An exposed phenylalanine, flanked by charged side chains and by loops offering bare backbone, asks a binder to cover a greasy patch while still satisfying the polar groups around it. That was the problem posed to a nanobody by this site on a glutaredoxin domain-containing protein from Pentapetalae. All structures and changes in binding described here were predicted by computation, and none was measured.

Target sequence: MDRVKNMVFERPVVVFSKSSCILSHTVKSLFNDFGVNPTIYELDEIARGREIEQALSVLGCSTLPTVFIGGELVGGANEIMSLQLKSDLKPMLIRAGALWLDLFSIQNVQCGMAQ

Starting nanobody: EVQLLESGGGEVQPGGSLRLSCAASGFTDDYSIMSWYRQAPGKQREWVSVIYPDGYTAYAESVKGRFTISRDNAKNTLYLQMSSLRAEDTAVYYCAKKVLLEGLRIEEYWGQGTLVTVKP

Residues were numbered sequentially along each chain, without an antibody scheme. In the starting model, all three of the binder's recognition loops, CDR1 to CDR3, converged on target Phe9. CDR2 also reached the target's Glu10 to Pro12 stretch and its Ala96 and Gly97. Each candidate was built on the reference, meaning the best design so far, and compared with it.

The predicted outcome for Y52W, with the starting reference as the point of comparison, was a large loss. In CDR2, Tyr52 had rested against target Glu10, Arg11 and Pro12 and hydrogen-bonded to the backbone of Ala96. The candidate could not be placed on the target with confidence. Tryptophan is bulkier and has no hydroxyl, so it probably could not reproduce that fit.

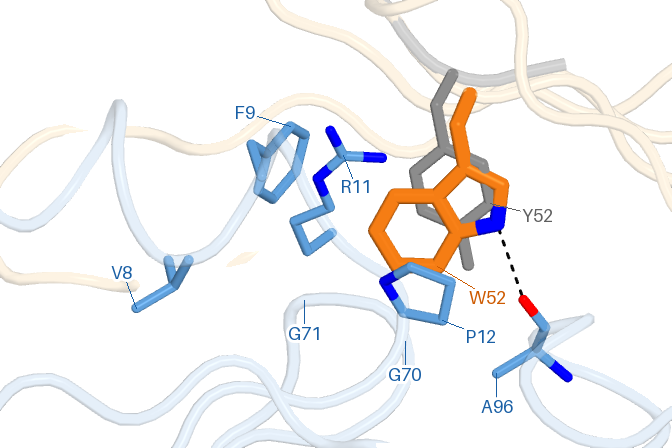
Y52W near target Arg11, Pro12 and Ala96, with the old side chain in gray, the new one in orange and the target's residues in blue. Each close-up shows one of several predicted models, with close polar atoms joined by dashes; a bond that most other predictions lack is treated as absent in the text.

Grafting Y52K, P53L and V99I onto the reference greatly loosened its modelled grip. Besides Tyr52, this removed the binder's Pro53, which had lain against target Phe9, and CDR3's Val99, which had only grazed that ring. No reliable complex emerged. Losing the tyrosine was a plausible cause, although these three replacements could not be judged separately.

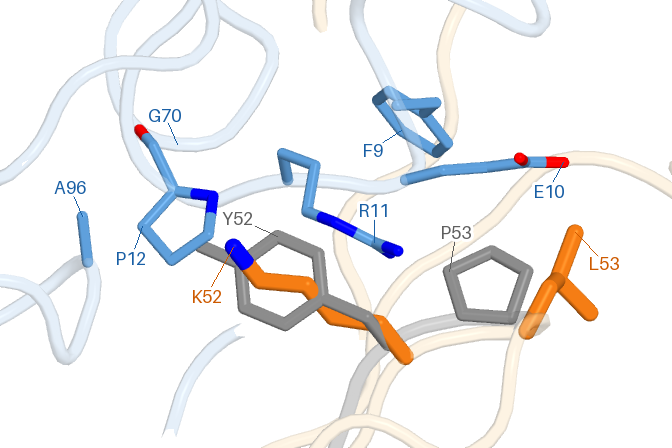
Y52K and P53L laid onto the earlier design's pose, beside target Phe9, Arg11, Pro12 and Ala96.

In the Y56S candidate, the computed interaction was severely weakened. Tyr56, also in CDR2, had covered target Pro12 and hydrogen-bonded to the backbone of Gly97, and without it the binding mode became uncertain. Aromatic rings pack well on proline. Serine keeps a hydroxyl but was presumably too short to do either job.

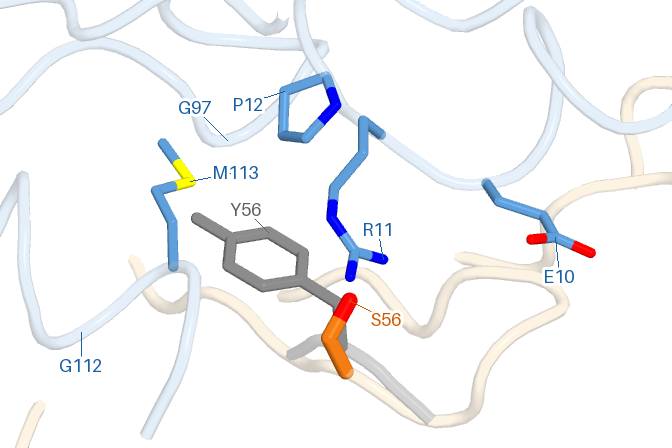
Y56S laid onto the earlier design's pose, near target Pro12 and Gly97.

The binder with S32T was a stronger predicted hit and became the reference. This CDR1 position only brushed target Phe9, with or without threonine's extra methyl group. The hydrogen bond from binder Tyr31 to target Asn6 moved to that residue's backbone, and binder Tyr52 lost contact with target Glu10. A small adjustment of the loop may have helped, but the contacts did not clearly explain the gain.

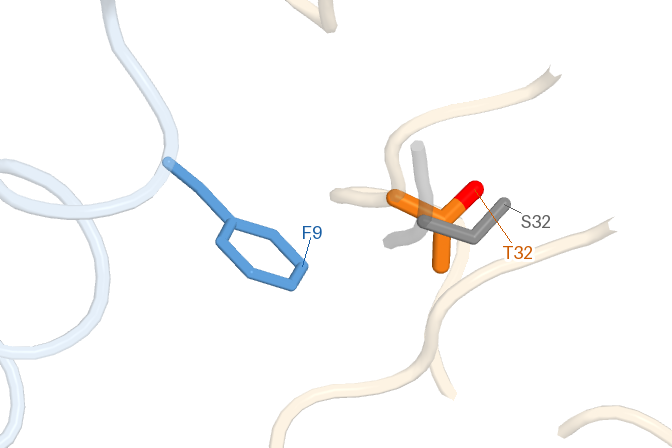
S32T beside target Phe9.

For D54S, the computed outcome against the new reference was a gain, and the replacement was kept. In CDR2, Asp54 had formed a salt bridge with target Arg11, whereas Ser54 lay against target Glu10 and hydrogen-bonded to its backbone. The starting model had put the aspartate near the like charge of Glu10, so a neutral side chain may have suited this mixed pair of charges better, even at the price of a salt bridge.

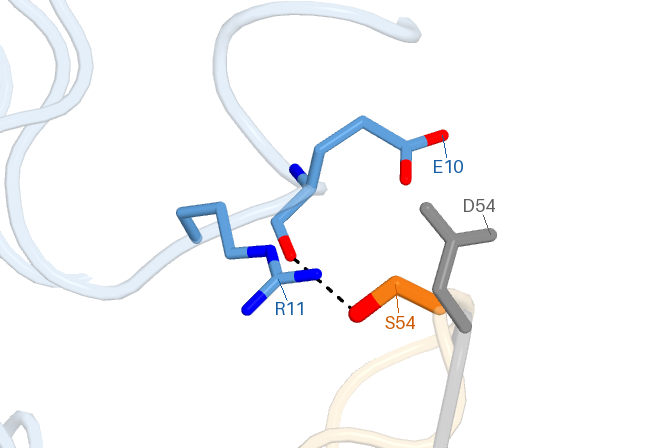
D54S beside target Glu10 and Arg11.

Adding D29Q, I33V and I106L improved the predicted grip, and all three were carried forward. In CDR1, Asp29 no longer held its original salt bridge to target Lys5, and Gln29 merely skimmed target Phe9. Binder Val33 stayed on Phe9, while Leu106 in CDR3 kept the contacts with target Phe9, Gly71 and Glu72.

Nearby, binder Thr32 settled onto Phe9. Binder Tyr31 left that ring for target Glu10 and lost its backbone bond to Asn6, and binder Ser54 stopped packing against Glu10. The benefit may have come from repacking around the phenylalanine, but no single replacement could be credited.

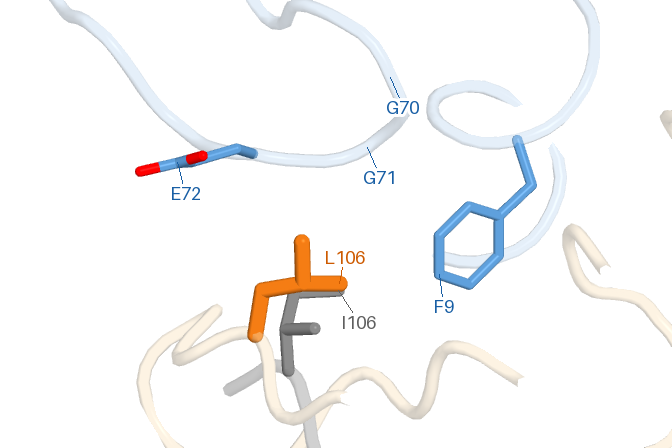
I106L beside target Phe9, Gly71 and Glu72.

With T32S, Y52W and K98R, the modelled interaction was greatly weakened relative to this updated reference. Binder Thr32 and CDR3's Lys98 had both touched target Phe9, and the lysine had hydrogen-bonded to the backbone of target Gly70. The candidate found no trustworthy placement. Y52W had already done similar damage alone, so disturbing the tyrosine's hold on target Ala96 may have been enough.

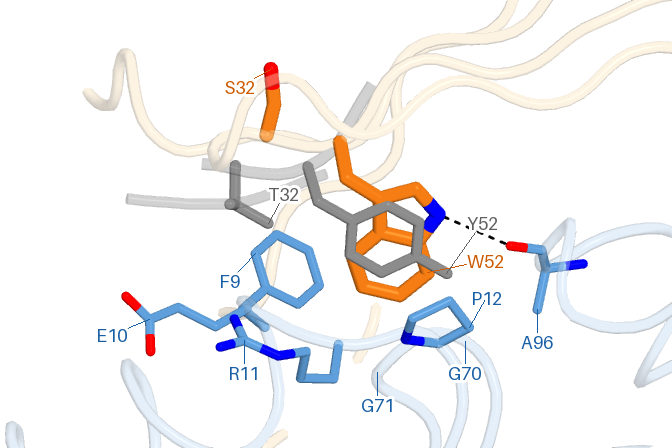
Y52W and T32S among target Phe9, Arg11, Pro12 and Ala96.

The binder carrying T32S, V33R and K98R was a far weaker predicted hit than the reference. Its Ser32 scarcely reached target Phe9. Its Arg33 kept contact with that ring and took over the backbone bond to target Gly70, while its Arg98 lost both of lysine's contacts and sat near target Arg95. Repulsion between those two positive charges may have contributed. A new hydrogen bond from the backbone of binder Leu100 to target Lys5 did not compensate.

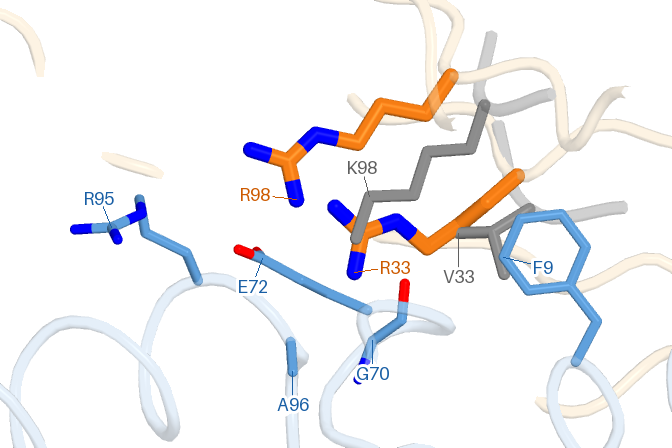
V33R and K98R near target Phe9, Gly70, Glu72 and Arg95.

Set against the reference, T32E came out as a predicted loss. Threonine had leaned on target Phe9, but glutamate found no lasting partner, and binder Lys98 lost its bond to target Gly70. Other contacts shifted in both directions. A carboxylate was probably a poorer neighbor for the ring than a small, uncharged side chain.

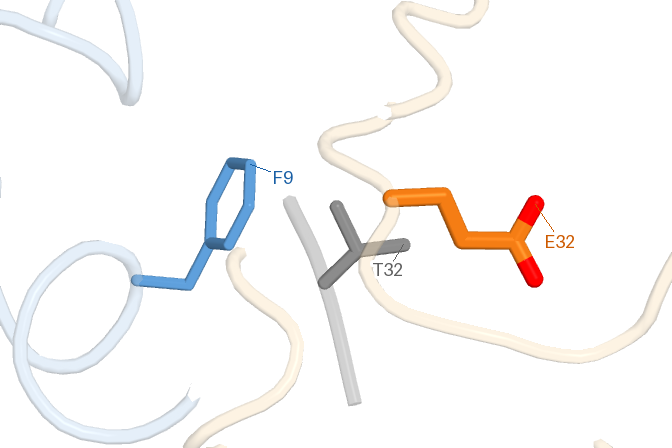
T32E beside target Phe9.

Introducing Y31N, P53F and L104V loosened the computed grip. Binder Tyr31 had lain across target Asn6 and Glu10, and the shorter asparagine held neither. Binder Phe53 traded proline's packing on target Phe9 for a hydrogen bond between their backbones and contact with Glu10. In CDR3, Val104 kept target Leu59 and Phe68 and added Cys61 and Leu73. Touching more residues thus did not ensure a better design, though the blame could not be divided.

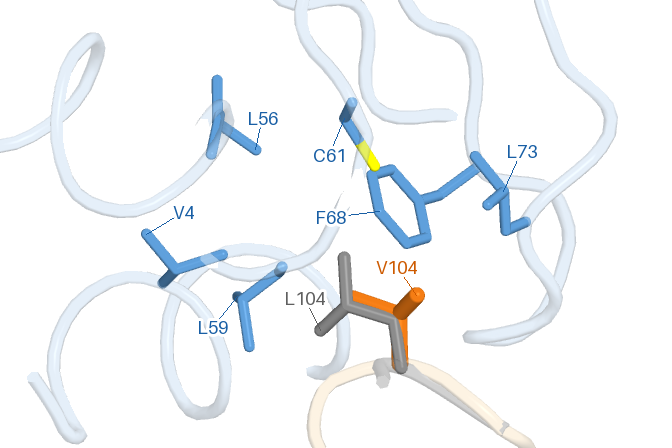
L104V among target Leu59, Cys61, Phe68 and Leu73.

In the candidate with Q29M, K98I and G103L, the predicted interaction was sharply weakened. No dependable complex was obtained. Binder Gln29 and CDR3's Gly103 had made only glancing contact with target Phe9 and Leu59, respectively. Isoleucine could not supply lysine's hydrogen bond to target Gly70, and replacing glycine may have restricted the loop, but neither explanation was tested alone.

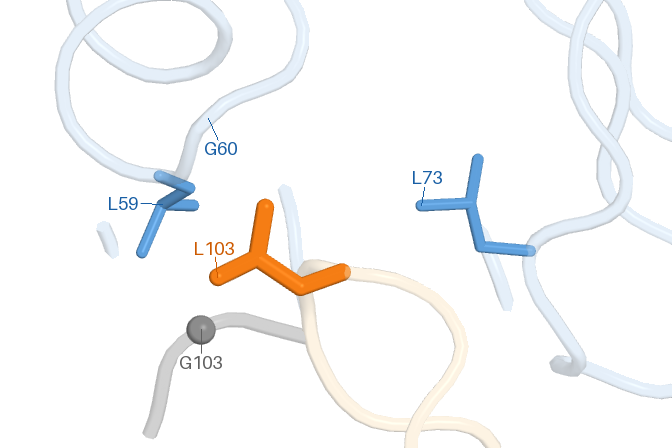
G103L laid onto the earlier design's pose, near target Leu59, Gly60 and Leu73.

The binder with L104I was a weaker hit than the reference in the prediction. Like leucine, isoleucine touched target Leu59 and Phe68, and it also reached Leu73, while binder Tyr31 lost contact with target Glu10. The local contacts gave no clear reason for the decline. Both isoleucine and the earlier valine branch next to the backbone, a shape that may have fitted this loop less well.

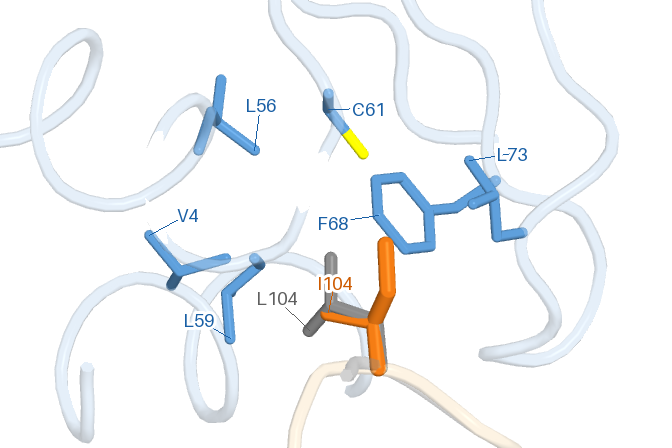
L104I among target Leu59, Phe68 and Leu73.

The modelled result of Y56W, compared with the reference, was a large loss. Tryptophan still covered target Pro12 and reached Arg11, but it gave up both the packing and the backbone hydrogen bond at target Gly97. Taken with Y56S, this suggested that the position needed a ring and a hydroxyl together, at the spacing tyrosine provides.

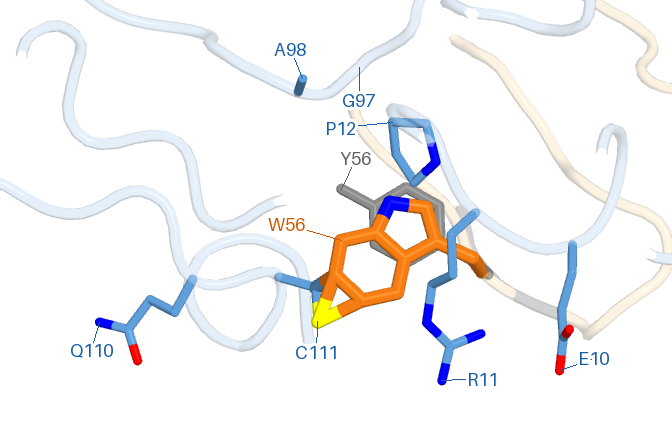
Y56W near target Arg11, Pro12 and Gly97.

Placing P53F alone on the reference loosened its predicted grip. Where proline had touched only target Phe9, phenylalanine added contact with Asn6 and a backbone-to-backbone bond with Phe9. The binder's Tyr31 moved from target Glu10 toward Asp2 and Lys5, its Tyr52 gained Phe9 as its Thr32 lost it, and its Tyr56 stopped packing on target Gly97. The larger residue plausibly unsettled its neighbors, and proline's rigidity may also have been missed.

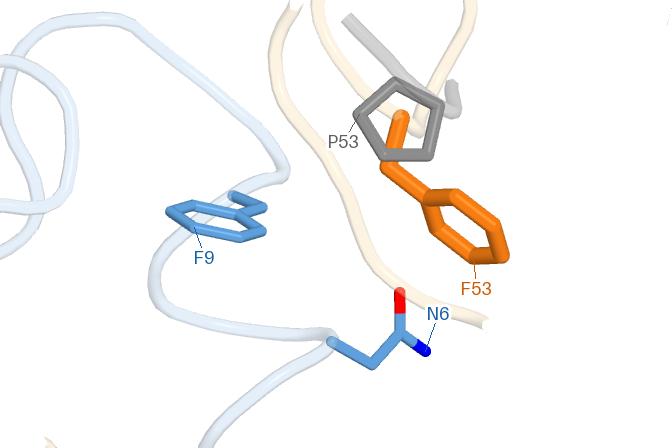
P53F beside target Asn6 and Phe9.

In the Q29Y candidate, the computed interaction was weakened. Glutamine had lightly touched target Phe9, and tyrosine made no stable contact. Binder Ser54 gained contacts with target Glu10 and Arg11, but binder Thr32 and Tyr56 lost their packing on Phe9 and Gly97, respectively. The cost therefore seemed indirect.

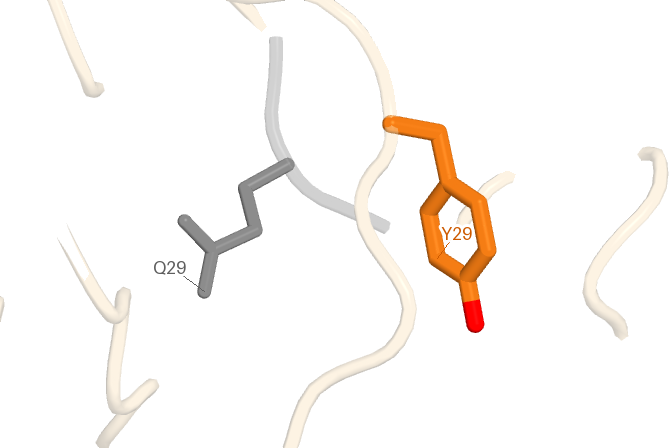
Q29Y with the old binder laid onto the new pose and no target residue close enough to be drawn.

The binder bearing Y31N, V33I and Y56S was a much weaker predicted hit than the reference. Its Ile33 touched target Phe9 and Gly70, but neither its Asn31 nor its Ser56 kept a steady contact. The nanobody shifted on the target, and its framework Trp47 lost a hydrogen bond to the backbone of target Arg95. The result was consistent with the earlier harm from Y56S alone, although the other replacements may have contributed.

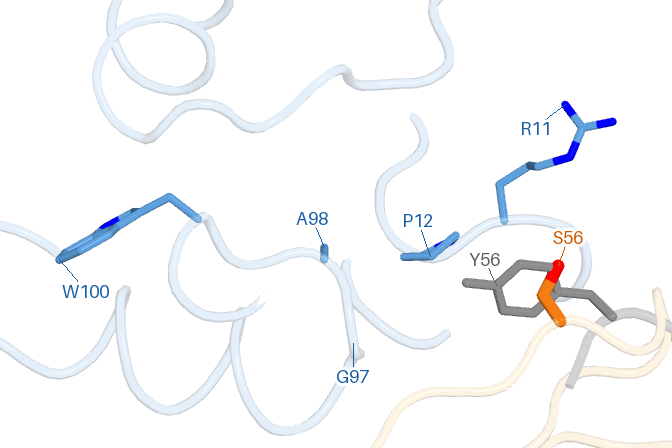
Y56S near target Pro12, Gly97 and Trp100.

The best design overall combined D29Q, S32T, I33V, D54S and I106L. It was predicted to bind far better than the starting nanobody, and its interface was modelled with confidence.

Final nanobody: EVQLLESGGGEVQPGGSLRLSCAASGFTQDYTVMSWYRQAPGKQREWVSVIYPSGYTAYAESVKGRFTISRDNAKNTLYLQMSSLRAEDTAVYYCAKKVLLEGLRLEEYWGQGTLVTVKP

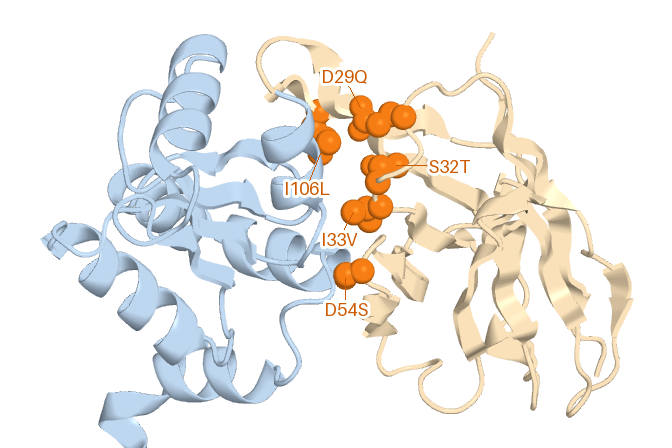
The whole final complex, with the target in pale blue, the binder in pale orange and the side chains that differ from the start as orange spheres.

The predictions favored a binder that surrounded target Phe9 with modestly sized side chains and hydrogen-bonded to the backbone of nearby loops. The binder's Thr32, Val33, Pro53, Leu100 and Leu106 enclosed the ring, along with Lys98, which also bonded to target Gly70. The clearest preferences were for tyrosine at binder positions 52 and 56, where each ring lay on target Pro12 and the hydrogen bonds went to Ala96 and Gly97. A small, neutral serine was preferred to aspartate at binder position 54, and leucine to isoleucine at 104, facing target Leu59 and Phe68. Binder Tyr31 and Trp47 extended the interface, though Tyr31, like Lys98, was changed only in combinations, and Trp47 and Leu100 were never changed.

The predictions argued against enlarging or shortening either CDR2 tyrosine, putting an aromatic ring at binder position 29 or 53, or placing a negative charge at 32. Less certainly, they also disfavored bringing an arginine close to target Arg95. What they rewarded were small adjustments of shape and charge that left the two CDR2 tyrosines in place.